How does a protein get a grip on a greasy patch ringed by acid? That is the problem posed by our target, ATP synthase subunit delta from Selenomonadaceae. Its helices offer leucine, valine and aromatic side chains, with glutamates close by, so covering the nonpolar surface also means living beside charges that like to stay wet.

The target sequence is: MLNMELARKYARAIFELACEDDALVEYGEDLAKVQQLYHDCPELKAYLCNPNIQPEDKKSLLREVFEGGVRETVLNFLLLLIDKRRMMVFDAISSIFGQLSNEKLGIAVADVTTVDALSPEQLKGLTAKLESVTGKQVTLREHRDPSLIGGVVVRIGDRRIDGSIKGRLAAMTAELMAN

We start from this nanobody: QVQLVETGGGLVQPGGSLRLSCTASGFTISGAVMNWVRQAPGKGLEWLSGIIVPIDATYYADSVKGRFTISRDNAKNTLYLQMNSLQPDDTAVYFCAKNIFPLGGGEIFSSERSYWGQGTQVTVSS

A model of the two together, with the target as the first chain:
């Protein structure tokens, strides 16, 4: 809870800077690079969050990895987090930035789960339908679940749309038993 | 000027071992993140192992964990890959790289501070 308040403060600070630079998408891409690297290389995250390691050593490593690969303002933001001992909330900062960015840009994220990957035509059609229903620009995140009997499950915001054959079979079975 | 030169490749029988070397110039590896990556014929790049030299932290792809060992000698400015229990599907060109990281989905993160060697061929065949 206290860590979320700190994360919210830092996320708003970098979000406002991105808006001032008219580079909201670019900042988001850079933060996502850092977040993905944390996921794929947990020893780096452990190092940057270790309070027994000198800030100067952490900052030297951050420069070695990210200088020239992310915007200078994003790198300087990471260096600030080291100086303030706030690197442990970076994942929350990045997530909140994404939420603020999507809200500003009018983008809704839809999580789409299918048995097989959707074709480009199917993705385009689903995106267009979701945009029509929500009135927002929609970005899809695909997931696959081999246990679906068919159809598609869509989660967007608080809503869940279950078009899977499993869901329809359950409904049909209940209806038959009621008769 | 940053350069990375791999040596130690060659032909080896299945089950054999090789030790690759990568000599760095233009920088000291003691402050760097160093990696081994390979490319099998007709395949994309596969990240194998990394070492965050300042903190002596090593990590490995699952495909080589337990068979391959990354190490270095800071005094010689040289990175090593000890490869044991080699099999034919380990046949590839092996690259030494500075300051790259694996990303999910087969991507590799790189920057202006990233550099690659020219590679050395390893062939595992009877």

Every structure here is computed, and every effect on binding is a prediction from those models, not a measurement. Residues are numbered sequentially along each chain, without an antibody numbering scheme.

At the outset, the binder's CDR2 sets I52 against target L44 and L61, I55 against Y47, and Y59 against C41. Binder V33 in CDR1 and F101 in CDR3 meet target V65. Also from CDR3, F109 lies against target K33, while K98, N99 and R113 converge on target E64. Each trial modifies the current lead, the best design so far.

We begin with G31A+F101V, and the complex is predicted to be far more loosely bound. Binder G31 in CDR1 only grazes target E64, while F101 rests on target V65. The variant has no reliable pose. Shrinking the ring to valine may leave nonpolar surface uncovered, but we cannot separate that from the added methyl group at 31.

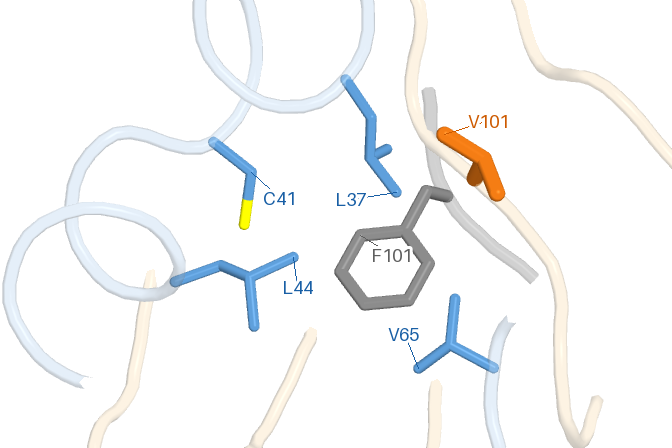
F101V is laid onto the earlier pose, with the old side chain gray, the new one orange, and target L37, C41, L44 and V65 blue. Here and below, any dashes link polar atoms that lie close in one sampled model; the text counts only contacts that most of the models share.

In trial two, E112G within CDR3 is predicted to disfavor binding. The glutamate has no lasting contact with the target, and the variant cannot be placed with confidence, so contacts do not explain this. Glycine may simply make the loop too flexible.

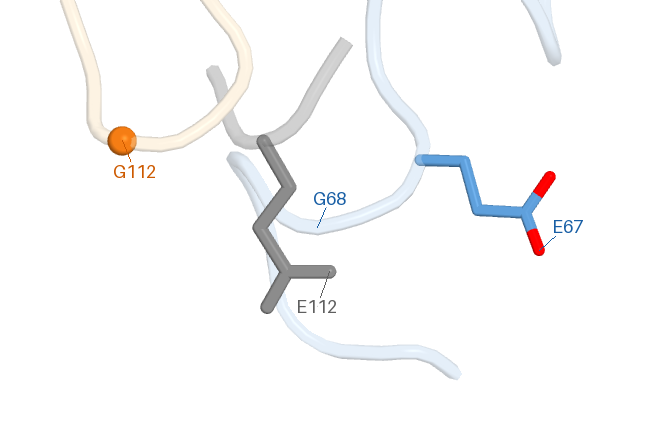
E112G is overlaid on the earlier pose beside target E67 and G68.

The F101W+S111M mutant should bind less avidly than the current lead. Before these CDR3 changes, F101 touches target V65, and S111 skims the target loop at E67, G68 and G69. Afterward, the binding geometry is uncertain. Both replacements are larger, so crowding is plausible, though either could be responsible.

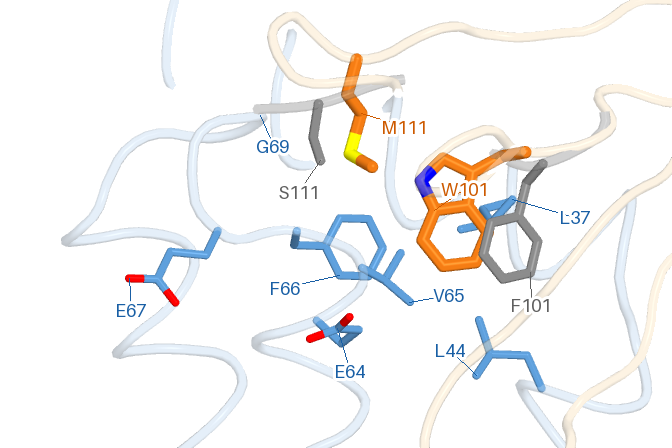
F101W+S111M is shown on the earlier pose with target L37, L44, V65, E67 and G69.

Next we assess K98I+R113T, and this variant is computed to bind less strongly than the current lead. Both original CDR3 residues form salt bridges to target E64, and R113 also lies against target E67. No dependable pose emerges for the variant. Removing positive charge opposite an acidic edge is a likely cost, although we cannot apportion it between the two.

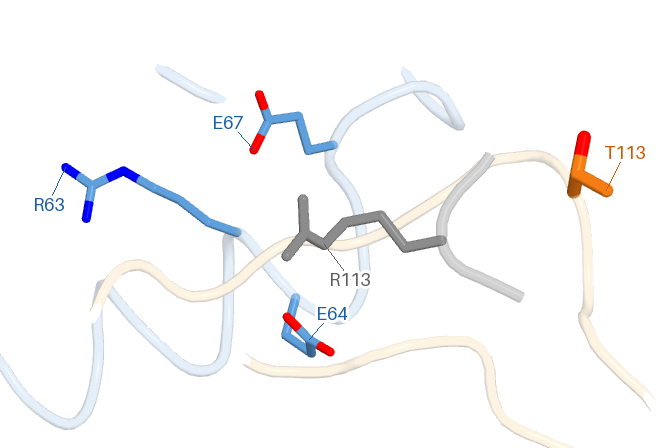
R113T is placed on the earlier pose near target R63, E64 and E67.

When L103I is modeled, the complex is essentially unaffected. This CDR3 leucine brushes target Q36, and isoleucine brushes K33 and Q36. Such light contact apparently accommodates either branching pattern. The current lead keeps its leucine.

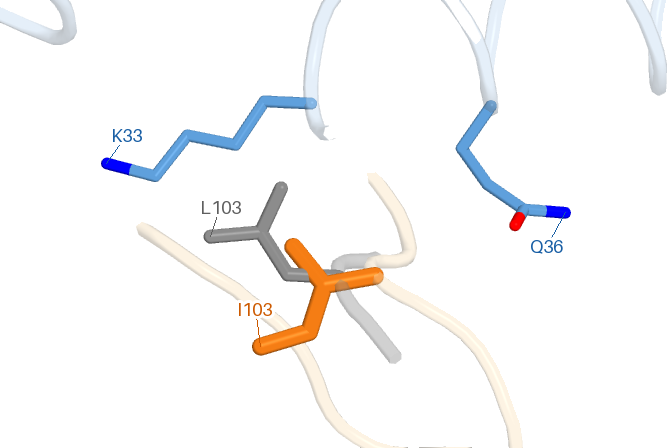
L103I appears with target K33 and Q36, the old binder laid onto the new pose.

With N99Y, the modeled complex seems about as tightly bound as before. Asparagine in CDR3 hydrogen-bonds to target E64, whereas tyrosine makes only glancing contact with E64 and E67. So that hydrogen bond appears replaceable, but the swap gains nothing and N99 stays.

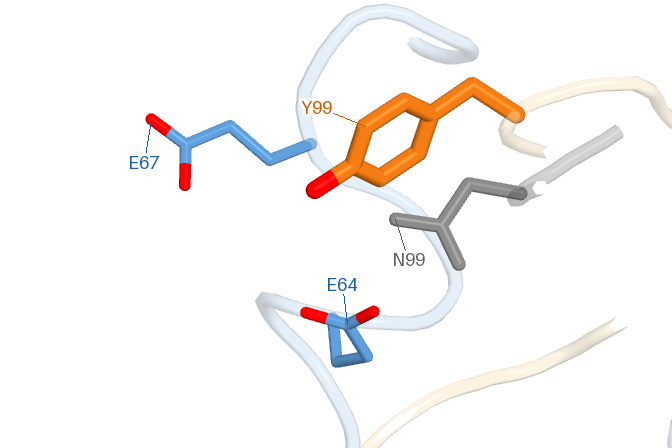
N99Y appears with target E64 and E67, the old binder superimposed on the new pose.

Y59N, in CDR2, is expected to disfavor binding. Tyrosine leans on target C41, and with asparagine there is no trustworthy placement of the binder. A short, polar amide probably cannot supply the reach and broad surface of the ring.

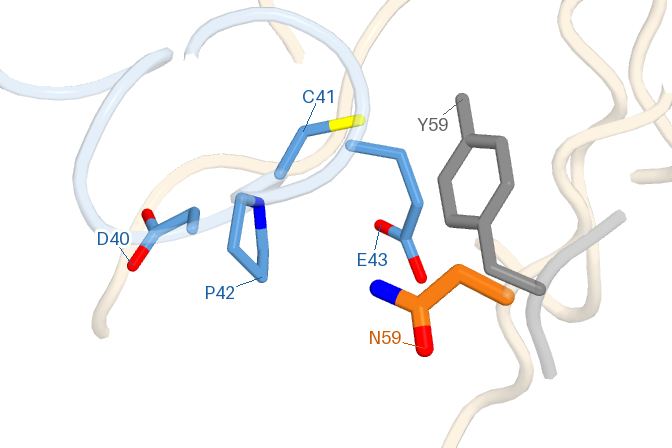
Y59N is shown beside target D40, C41, P42 and E43.

The N99D mutant should bind far less avidly than the current lead. An amide that hydrogen-bonds to target E64 becomes a carboxylate of almost the same shape, and the pose becomes uncertain. Remember that tyrosine gives up this bond at no evident cost. The likelier trouble, then, is putting negative charge beside a glutamate.

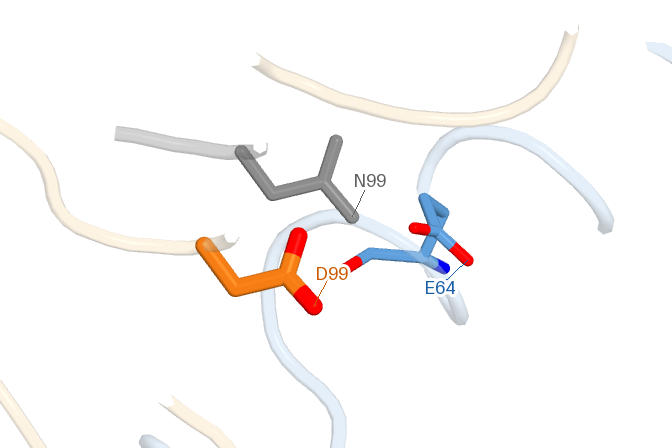
N99D is shown with target E64.

Turning to I55K, we find weaker predicted binding than for the current lead. The CDR2 isoleucine sits against target Y47, while the lysine variant finds no convincing pose. The target may be acidic nearby, but this spot seems to prefer a branched hydrocarbon to a flexible, charged chain.

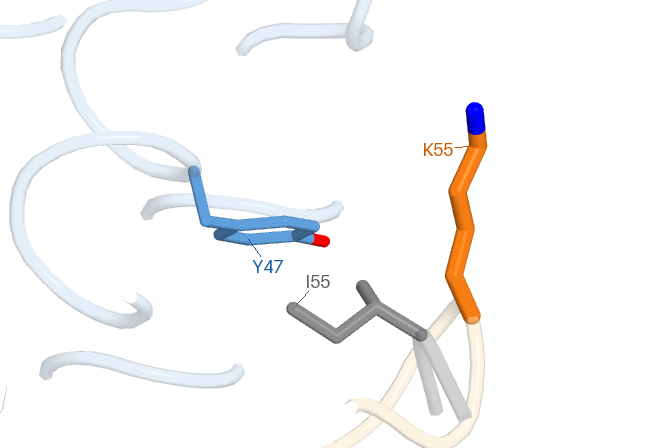
I55K is laid onto the earlier pose next to target Y47.

When P54I+G104S is modeled, the complex is stabilized. Proline in CDR2 has no persistent target contact, but isoleucine reaches target L61. In CDR3, serine grazes target Q36 just as glycine does. The neighbors rearrange too: binder I52 trades target L61 for V65, binder F101 trades V65 for K33, and binder K98 loses its salt bridge to E64 in this model. The new nonpolar contact is an attractive explanation, though neither change is tested alone. Both go forward into the current lead.

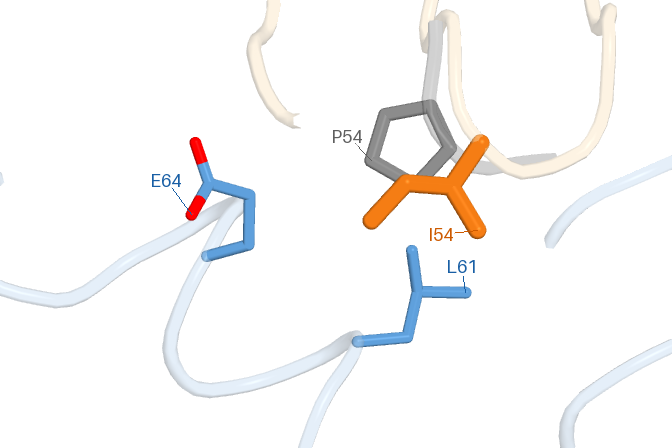
P54I appears with target L61 and E64, the old binder laid onto the new pose.

With A57K+S111K, the predicted complex is much more loosely bound. Binder A57 in CDR2 nestles against target E43, and S111 in CDR3 lightly touches target G68. The variant cannot be positioned reliably. You might expect lysines to suit these acidic surroundings, but one or both may lack room where small residues fit.

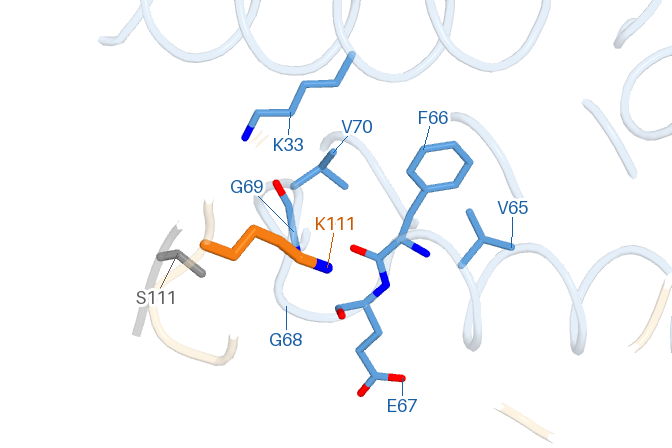
S111K is overlaid on the earlier pose with target K33 and the stretch from V65 to V70.

S110E, within CDR3, is predicted to favor binding strongly. Serine has no steady partner, and glutamate only just reaches target G69. Meanwhile, binder I52 gains target C41 and L61, binder I55 exchanges L61 for E43, and binder V33 and I52 both let go of V65. The direct contact hardly explains so large a gain; perhaps the change alters how the loops settle on the target. E110 joins I54 and S104 in the current lead.

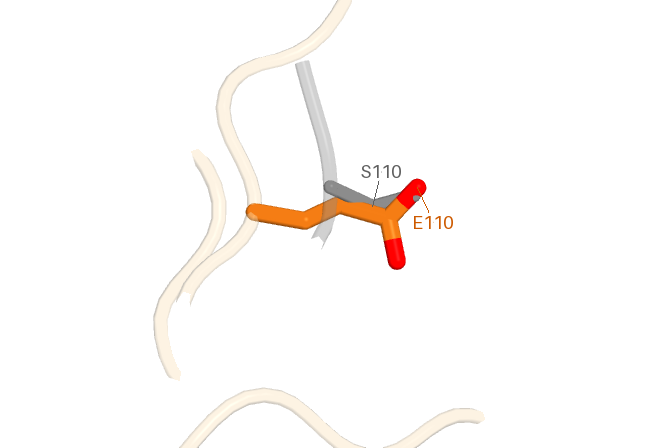
S110E is shown with the old binder laid onto the new pose and no target residue close enough to draw.

The F109W mutant should bind much less avidly than the current lead. This CDR3 phenylalanine fits against target K33, F66 and G69. Tryptophan keeps K33 and F66, leaves G69 and reaches Q36, L37 and V65, but the binder shifts. Binder I52 loses target C41 and L44, and I55 moves from target E43 to D57, while binder Y59 and F101 pick up E43 and C41, respectively. The larger ring touches more of the target, apparently at the expense of the fit elsewhere.

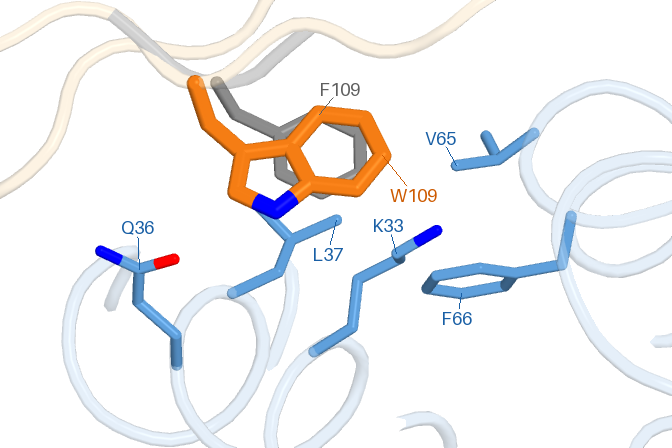
F109W appears with target K33, Q36, L37, V65 and F66, the old binder superimposed on the new pose.

For N99K+E112T, computed binding is far weaker than for the current lead. Binder N99 lies against target E64 and hydrogen-bonds to both its side chain and backbone; lysine instead bonds to the backbone of R63, E64 and E67. Binder E112 rests on target G68, near the like charge of E67; threonine removes that repulsion and makes a backbone-to-backbone hydrogen bond with G68, which binder S111 now also contacts. Yet binder I52, F101 and R113 lose their packing against target C41, K33 and E64, respectively. Those losses may outweigh the new bonds, and we cannot blame either change alone.

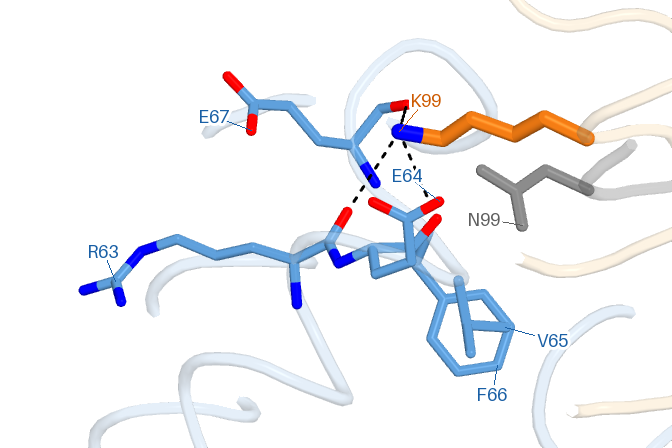
N99K is shown beside target residues R63 through E67.

When E107G is modeled, the complex is greatly destabilized. Neither residue at this CDR3 position keeps contact with the target, yet the binder moves. Its I52 leaves target C41, L44 and L61, its Y59 and F101 gain E43 and C41, respectively, and its S104 forms a backbone hydrogen bond with target D40. The effect looks indirect, with glycine perhaps loosening a loop shape that supports the interface.

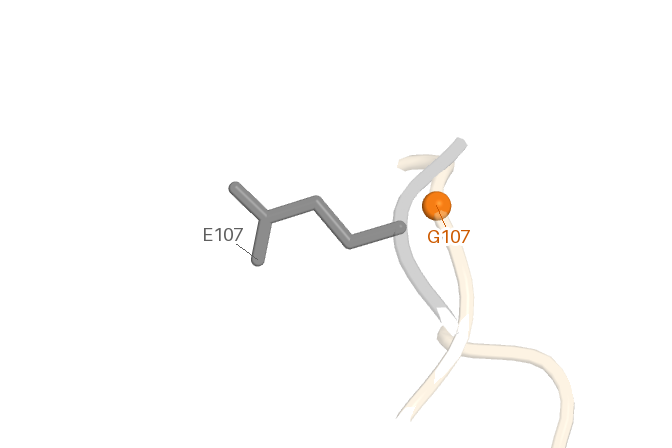
E107G is shown with the old binder overlaid on the new pose and no target residue within drawing range.

With F109Y, the modeled complex seems far more loosely bound. Tyrosine retains phenylalanine's contacts with target K33 and G69 but loses F66. Binder Y59 replaces I52 against target C41, and binder N99 and F101 no longer press against E64 and K33, respectively. Taken with tryptophan, this suggests a closely fitted spot that takes poorly to a larger or more polar ring.

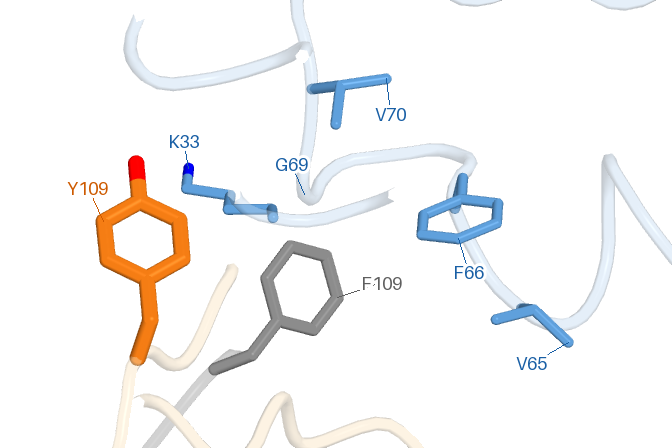
F109Y is shown among target K33, V65, F66, G69 and V70.

The best design overall carries P54I+G104S+S110E. It is predicted to bind far better than the starting nanobody, with moderate confidence in the modeled interface.

Its sequence is: QVQLVETGGGLVQPGGSLRLSCTASGFTISGAVMNWVRQAPGKGLEWLSGIIVIIDATYYADSVKGRFTISRDNAKNTLYLQMNSLQPDDTAVYFCAKNIFPLSGGEIFESERSYWGQGTQVTVSS

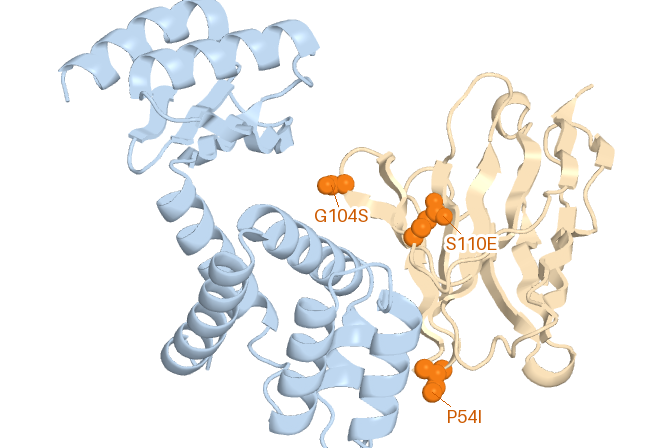
The whole final complex has the target in pale blue, the binder in pale orange, and the side chains changed by P54I+G104S+S110E as orange spheres.

So what does this target want? The predictions favor nonpolar coverage of its helices. In CDR2, that means isoleucine at 52 against target C41, L44 and L61, isoleucine at 55 against E43, L44 and Y47, and tyrosine at 59 against L37 and D40. In CDR3, it means phenylalanines at 101 and 109 around target K33 and F66, with leucine or isoleucine at 103. For the acidic edge, they favor a neutral residue at 99 and positive partners at 98 and 113. In the final model, both of those form salt bridges to target E64, and R113 also pairs with E67.

The predictions also favor I54 and S104 together, and glutamates at binder positions 107, 110 and 112, even where direct contacts offer little explanation. They argue against glycine at 107 or 112, negative charge at 99, lysine at 55, asparagine at 59, paired lysines at 57 and 111, and tryptophan or tyrosine at 109.